# Designing a minibinder against an FAD-binding domain-containing protein

The site on this FAD-binding domain-containing protein poses a mixed chemical problem. Its helices expose leucine, valine, methionine and alanine among many arginines, so a binder must cover a greasy surface while accommodating long, positively charged side chains.

Target sequence: MQTVDVLVVGAGLAGLHTARLLARRELSVLVVDRRRSLSAGIRTTGIFVRRTLEDFDLPDHLLGPGVRDVLLYPPSRCAPIRLTSDRDEYRVADMPGVYEHARRAAESAGARVMLGVRYDGSSAGVVRLEGAEPVRARFIVGADGARSRVARDLGLDVNRRLIVGAELVHPIASGTTTPAFHCVLDPRVAPGYLGWVIDDGHHAHVGVAGYADAMRAGVRHLLDEFAADAPGRTAPTGPVERRGGPIPVGGVLRRLACPAGLLVGDAAGAVSPLTAGGLDPCLRMSELAASVAADYLRTGDEQQLRRYDGGALRSRFRGRLLLRRVLAGIRSPTAAEAAVAALRVGAGRAMAARVLFGDGSFPDAETRRGHRPRNRHAARSAG

Starting minibinder, 63 residues in three helices with connecting loops: MEEFLIDEFREAGEDDDDPEFRRWYRRIEGKVFGLARALARDDEAEVDRLFDIIMNKTDDDDD

Modelled complex:
């Protein structure tokens, strides 16, 4: 039976980033994922916010052009609100490339990555795997998504509030107009959340998400209805890929670690409850997770695990959680029309801009503490 | 509009099984209702102030 210091379950961004950081700390790390390819089963649009790109180094060739325009549409699609930042606020990433980059970084640091291998449970440090021999692990990192099996096996907290999202991704003709983020508040296709279109000059992403109990026809059917007339969608020039999956919107979970392991990414609820954005919080929590796990494994001191409580991120998400619940209550097209109208001008418009373009969702990354902000004249409003 | 916003915020703050969230909400409930009133009367400066408190302040900032 093979022995490792850490088994990481899930080869998404959180799992691979955590594995890299642990391997750099000279721990033996094995990553397993049931997928045979990291280009399959992608569950994110891949929209990185500006602060994430400032704090974490991603190769520029994996990132599309900057997006600084957001359009908010009512159910009628009439008179959308255009909100423009004076700087690029989002870039859409080539997520297959991002995962491959993260995999190679983890392997270069000394981690091993086994694809086509499914985590099948653990007991007393022995991990059962489909597609490989059992492994003895001193510590297990659950990076296995919104419905984490590792969380249940370790007796840690599980996500209870989820939405379901789905999207189409396809190539587009180059030379299109300036990219924009189109957001449609339409409870008929996206109850409790929104439909989106983002055209980054290379690919278009068209998606919907919402509460499953209000989506009796299913998210895939509602996606097709939305996509048929989605605003801002450029016609496909090649094959259409489908993505989707559950998204936790209940905020960061409380019991995230125990002597046997810890949770990262969606498994930890590390997703903004308002925007459903998980790419930034997963990186930041993975940084802390790796530090805590390494200190615990080196010293045997269980007090180290208390450092991984999610408190900083949870505190920043409380207001967003409140707003999530308010927006979840907007279930009719008439109410959604009124909501968009309230955001069109004045104080409502200013608040919407603070939500979409603000920096305040995330604690400062330790990896950037010694660096100056690149844009010294831009106001640093949290939002 | 003001009463509608206040009712929506009250329902959202009370509809949670998490005792720590409810405790936080009770601490800032007056500011949440103030935000709803400021939105209803289009008071941009007060919305900016209250939004920052609700969305960006942490438990450490309350101490």
């Amino acid at each position: 039976m093979q022995t490792v210091d850490v088994l990481v379950v899930g080869a998404g961004l959180a799992g691979l980033h955590t594995a890299r950081l642990l391997a750099r700390r000279e721990l033996s790390v094995l990553v397993v994922d049931r997928r045979r390819s990291l280009s399959a089963g992608i569950r994110t649009t891949g929209i990185f916010v500006r602060r994430t790109l400032e704090d974490f180094d991603l190769p520029d060739h994996l990132l599309g052009p900057g997006v600084r325009d957001v359009l908010l549409y009512p159910p009628s699609r009439c008179a959308p609100i255009r909100l423009t930042s004076d700087r690029d606020e989002y870039r859409v990433a080539d997520m297959p490339g991002v995962y491959e980059h993260a995999r190679r970084a983890a392997e270069s640091a000394g981690a091993r990555v086994m694809l086509g291998v499914r985590y099948d449970g653990s007991s007393a440090g022995v991990v059962r795997l489909e597609g490989a021999e059992p492994v003895r692990a001193r510590f297990i990192v659950g990076a296995d998504g919104a419905r984490s099996r590792v969380a249940r096996d370790l007796g840690l907290d599980v996500n209870r509030r989820l939405i379901v999202g789905a999207e189409l991704v396809h190539p587009i003709a180059s030379g299109t107009t300036t990219p924009a983020f189109h957001c449609v508040l339409d409870p008929r296709v996206a109850p409790g959340y929104l439909g989106w279109v983002i055209d980054d000059g290379h690919h278009a992403h068209v998606g919907v998400a919402g509460y499953a109990d209000a989506m009796r026809a299913g998210v895939r059917h509602l996606l097709d209805e939305f996509a048929a007339d989605a605003p801002g969608r450029t016609a496909p020039t090649g094959p259409v890929e489908r993505r989707g999956g559950p998204i936790p919107v209940g905020g960061v979970l409380r019991r995230l670690a125990c002597p046997a392991g810890l949770l990262v990414g969606d498994a930890a609820g590390a997703v903004s409850p308002l925007t459903a954005g998980g790419l930034d919080p997963c990186l930041r929590m993975s940084e802390l997770a790796a530090s805590v796990a390494a200190d615990y494994l080196r010293t045997g001191d269980e007090q180290q695990l208390r450092r991984y409580d999610g408190g900083a991120l949870r505190s920043r998400f409380r207001g967003r959680l409140l707003l999530r619940r308010v927006l979840a209550g907007i279930r009719s097209p008439t109410a959604a029309e009124a909501a968009v109208a309230a955001l069109r001008v004045g104080a409502g418009r200013a608040m919407a801009a603070r939500v979409l373009f603000g920096d305040g969702s995330f604690p400062d990354a330790e990896t950037r503490r010694g660096h100056r902000p690149r844009n010294r004249h831009a106001a640093r409003s949290a939002g | 509009m003001e009463e509608f916003l206040i009712d929506e915020f009250r329902e959202a703050g009370e509809d949670d099984d998490d005792p720590e969230f409810r405790r936080w909400y009770r601490r800032i409930e007056g500011k949440v209702f103030g935000l709803a009133r400021a939105l209803a009367r289009d008071d941009e400066a007060e919305v900016d102030r209250l939004f920052d408190i609700i969305m960006n302040k942490t438990d450490d900032d309350d101490d």

All structures and effects described here are computed, and none has been confirmed by experiment. Each mutant is compared with the baseline, the best design up to that point. Mutations always refer to the binder.

Mutant 1 combines D16Y, E20M, M55E and N56V. D16 forms a salt bridge with target R325, and E20 with R254 and R318. In the third helix, M55 lies against target G319, R320 and L323, while N56 makes only glancing contacts. Predicted binding is much weaker, and the mutant is dropped. Y16 moves to target R161 and L321, M20 keeps only R254, V56 touches G360, and E55 pairs with R320 but leaves G319 and L323. Lost charge pairs and lost nonpolar packing may both contribute.

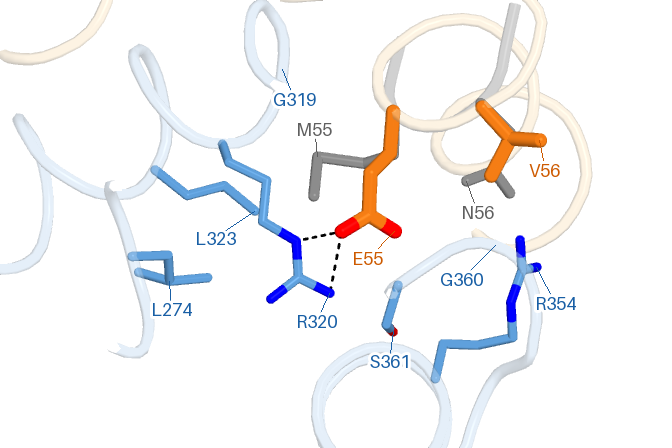
M55E and N56V near target G319, R320, L323 and G360, with old side chains in gray, new ones in orange and target residues in blue. These views use one predicted model apiece and draw its polar contacts as dashes; the text goes by what most predictions agree on, which may be fewer bonds.

Mutant 2 carries D16L alone, replacing the loop aspartate that pairs with target R325. It scores below the baseline. L16 finds no steady partner, the binder shifts, and E20 loses its salt bridge to target R254. The acid probably helps position this design, a job leucine cannot do by charge pairing.

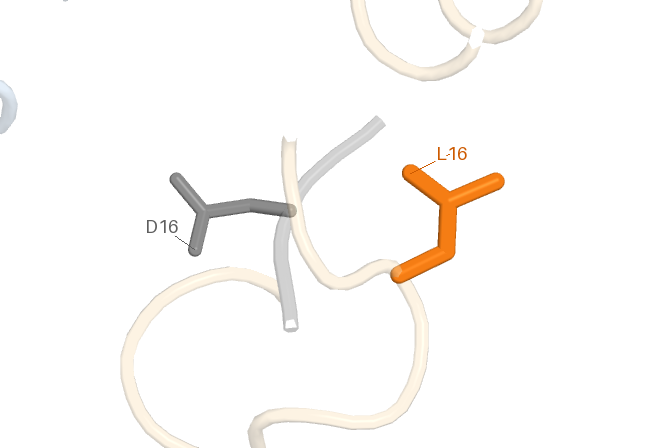
D16L, with the old binder laid onto the new pose and no target residue close enough to draw.

Mutant 3 introduces F21Y, V32A, D48F and K57V. In the second helix, F21 rests on target L321, L322 and R325, and V32 on L322. D48 pairs with target R354, and K57 grazes S315. Predicted binding is essentially unchanged, so the baseline stays. Y21 keeps target L321 and R325, A32 only brushes L322, F48 lies on A350 and R354, and V57 has no steady contact. New packing, including binder F4 on target A335 and A338, may offset the losses, among them the D16 salt bridge.

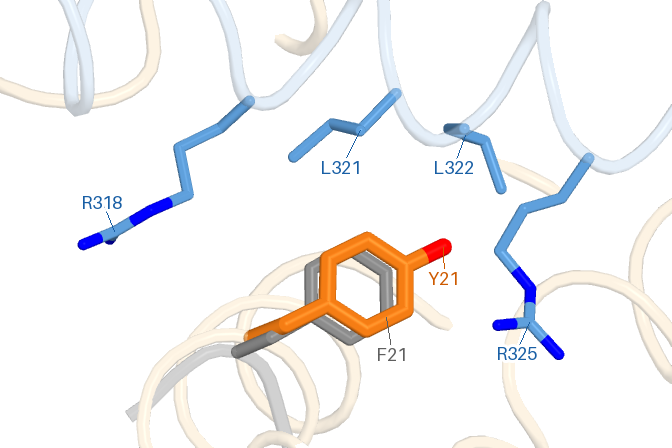
F21Y beside target L321, L322 and R325.

Mutant 4 makes the single change F21V, at the ring that spans target L321, L322 and R325. This is predicted to impair binding severely, and the mutant is discarded. No reliable pose emerges, so new contacts cannot be read. A short, branched valine probably cannot fill the space the ring occupies.

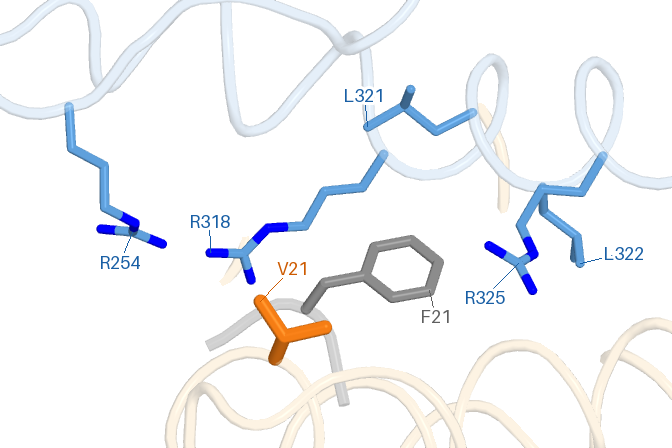
F21V with target R318, L321, L322 and R325.

Mutant 5 pairs V47P with D52W in the third helix, where V47 contacts target A347 and M351 and D52 pairs with R354. It scores far below the baseline and has no dependable pose. Proline could distort the helix, and tryptophan removes a charge partner, but the two effects cannot be separated.

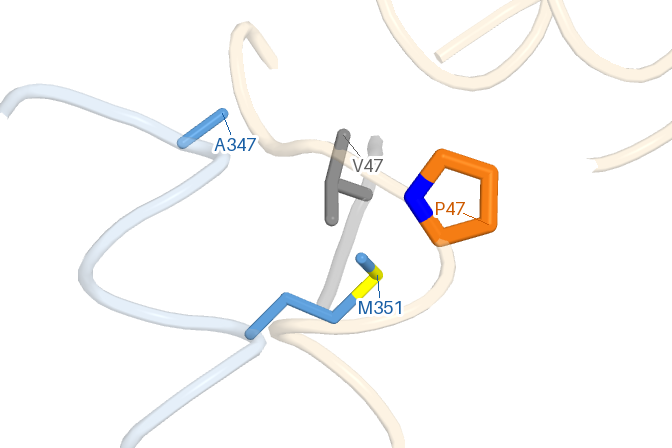
V47P, laid onto the earlier pose, near target A347 and M351.

Mutant 6 brings M55W and K57A. M55 sits on target G319, R320 and L323, and K57 lies at the edge of S315. Predicted binding is stronger, and this becomes the baseline. W55 keeps target R320 and L323 and reaches L274 and V355, while the A57 backbone hydrogen-bonds to R368. Binder M1 and F4 also settle onto target alanines. Either the broader packing or the removal of a positive charge near arginines could account for the gain.

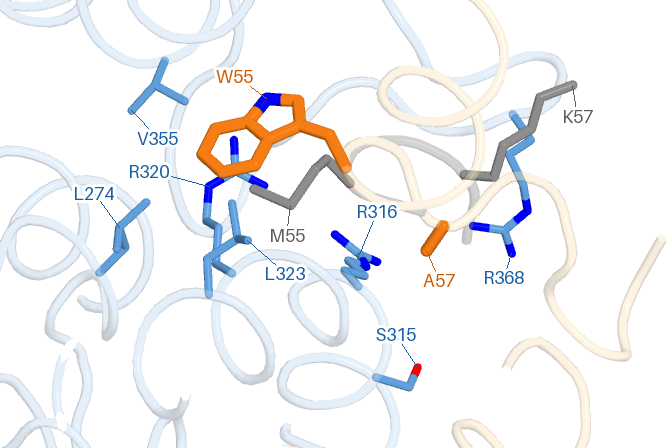
M55W and K57A among target L274, S315, R320, L323, V355 and R368.

Mutant 7 changes one residue in the first helix, E8L, where the glutamate only skims target V326, G329 and I330. The mutation is predicted to improve binding and is carried forward. L8 now packs against all three. Leucine likely suits this nonpolar patch because it can be buried without the cost of stripping water from a charge.

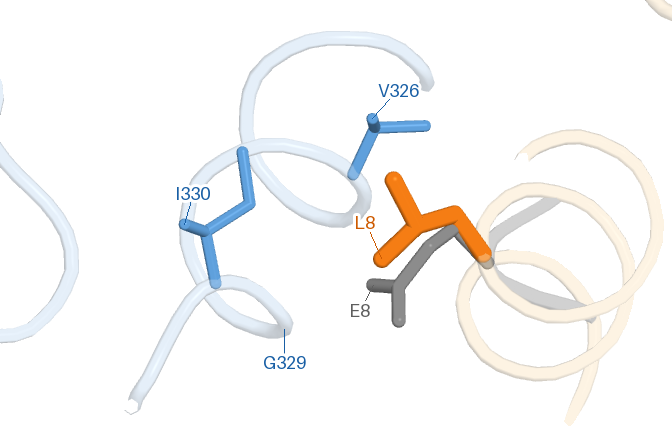
E8L facing target V326, G329 and I330.

Mutant 8 contains M1A, D17S, F21V and V32I. M1 contacts target A338 and A342, D17 grazes R161, F21 spans L321, L322 and R325, and V32 meets L322. Predicted binding is weaker, and none of the four is kept. A1 loses its contacts, S17 hydrogen-bonds to target R161, and I32 stays on L322. V21 touches L321 and R325 but not L322. The decline agrees with mutant 4, although a pose survives here and other mutations may share the blame.

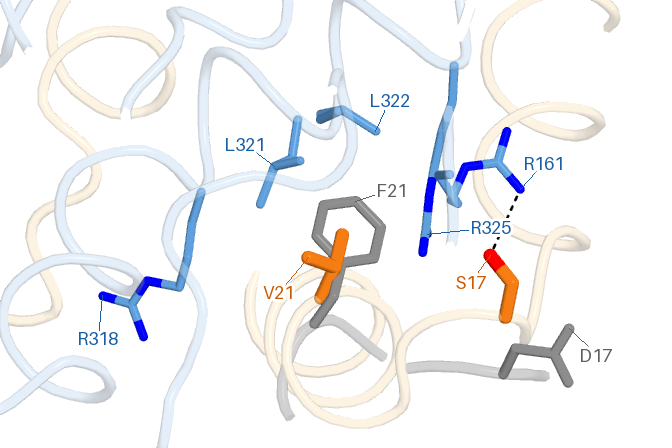
F21V and D17S near target R161, L321, L322 and R325.

Mutant 9 is Y25F, which takes the hydroxyl off a ring lying against target L322. It scores level with the baseline and is not adopted. F25 makes the same contact, suggesting that the hydroxyl adds little.

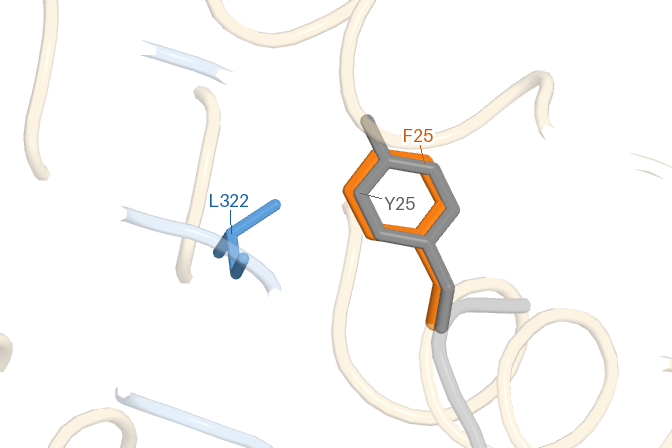
Y25F next to target L322.

Mutant 10 combines I6V, Y25F, W55M and D62P. I6 and D62 have no steady target contact, Y25 meets target L322, and W55 covers L274, R320, L323 and V355. It scores above the baseline, and all four mutations are carried forward. V6 and P62 remain off the interface, F25 stays on L322, and M55 returns to G319, R320 and L323. Binder D59 regains its salt bridge to target R318, and an unfavorable approach of binder R27 to that arginine disappears. These shifts may help, but no single mutation can be credited. Tryptophan is evidently not required at position 55.

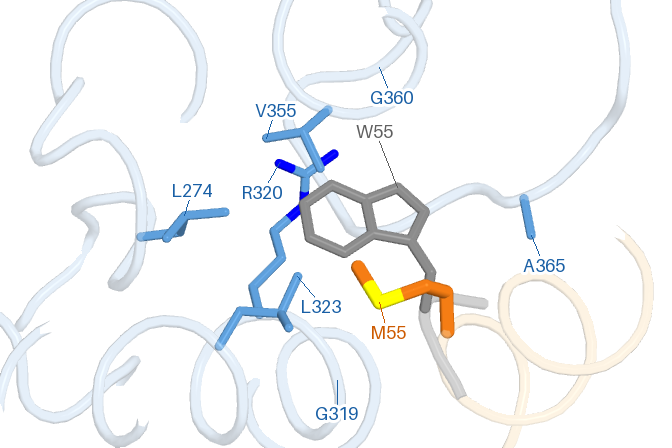
W55M amid target L274, G319, R320, L323 and V355.

Mutant 11 has D42L alone, in the loop before the third helix, where the aspartate hydrogen-bonds to the backbone of target A347. Predicted binding is much weaker, so D42 stays. L42 merely brushes target V345 and A347, and salt bridges from binder E11 and D18 vanish. Leucine's side chain cannot hydrogen-bond, so this end of the binder probably loses an anchor.

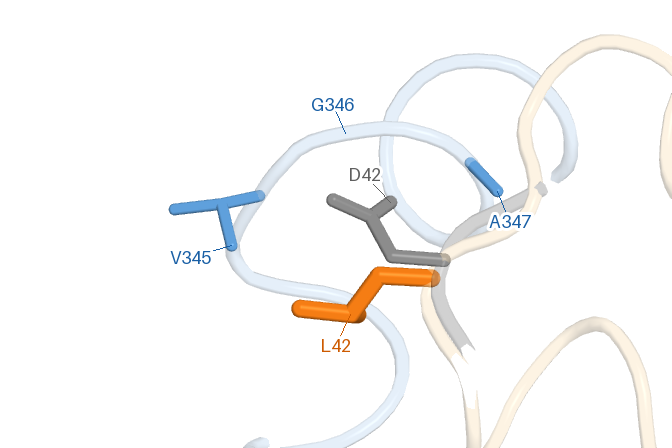
D42L beside target V345, G346 and A347.

Mutant 12 introduces F9R, D15N, E44W and M55G. F9 contacts target V326, D15 pairs with R161 and R325, E44 rests on A347 and A350, and M55 covers G319, R320 and L323. The set is predicted to impair binding greatly and yields no trustworthy pose. Plausible causes include an added positive charge, a lost acid, crowding by tryptophan and a helix loosened by glycine.

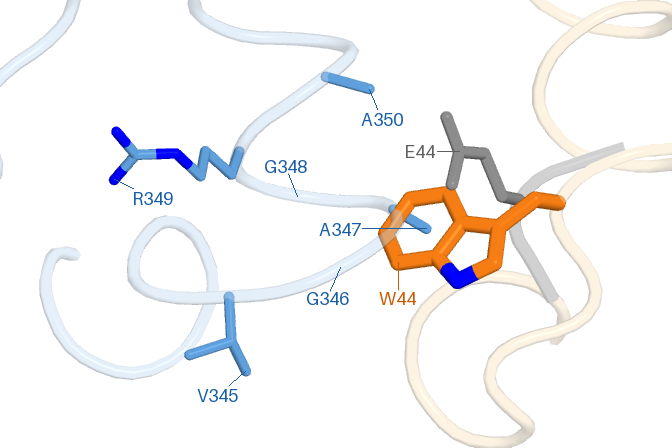
E44W, laid onto the earlier pose, near target A347 and A350.

Mutant 13 carries L8S, E11F, D18S and M55T. L8 covers target V326, G329 and I330, E11 pairs with R331, D18 pairs with R314 and R325, and M55 lies on G319, R320 and L323. It scores far below the baseline, again without a reliable pose. Shrinking two nonpolar side chains while removing two acids probably takes away too much at once.

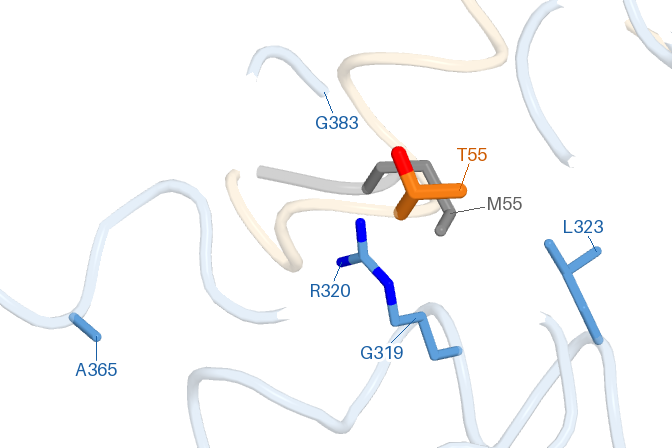
M55T with target G319, R320 and L323.

Mutant 14 is E11Q, neutralizing the acid paired with target R331. Predicted binding holds about steady, and the baseline is retained. Q11 has no steady contact, while binder D59 gains a backbone hydrogen bond to target S315. The R331 salt bridge appears dispensable.

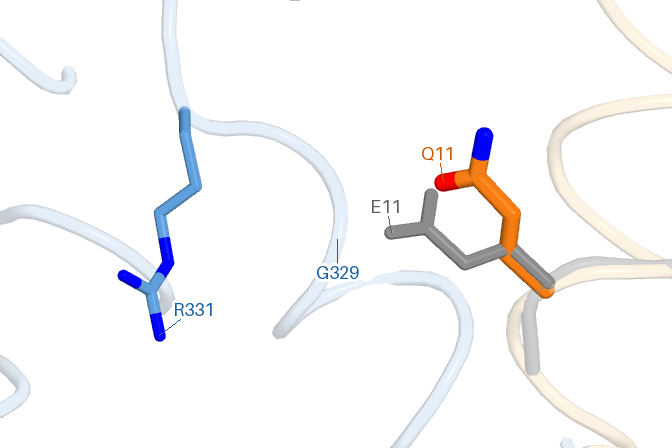
E11Q near target G329 and R331.

The best design overall is mutant 10, which differs from the start by I6V, E8L, Y25F, K57A and D62P. Its predicted binding is much stronger than that of the starting design, and its interface is modelled with confidence.

Final sequence: MEEFLVDLFREAGEDDDDPEFRRWFRRIEGKVFGLARALARDDEAEVDRLFDIIMNATDDDPD

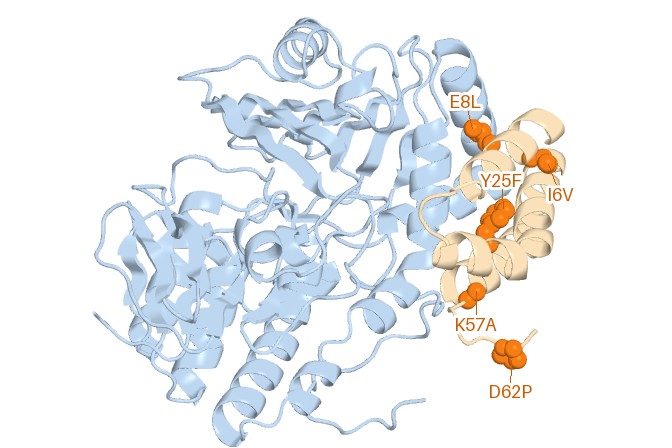
The final complex, with the target in pale blue, the binder in pale orange and the side chains that differ from the start as orange spheres.

The predictions favor broad nonpolar cover bordered by acids. The clearest preferences are leucine at binder position 8, against target V326, G329 and I330, an aromatic ring at 21, against L321 and R325, and aspartate at 42 for the backbone of A347. Position 55 accommodates methionine or tryptophan over target L323, and position 25 takes either tyrosine or phenylalanine. Binder W24 on target L322, and V47 and F51 on M351, extend the modelled cover, though none is tested alone.

Around this core, binder D15, D18, E20, D48, D52 and D59 pair with target arginines. Such pairs differ in value: the acid at 11 seems optional, whereas replacing D16 with leucine weakens predicted binding in the starting design. The predictions argue against valine at 21 and leucine at 42. Less firmly, because these appear only in combinations, they argue against small or polar residues at 55, arginine at 9 and proline within the third helix.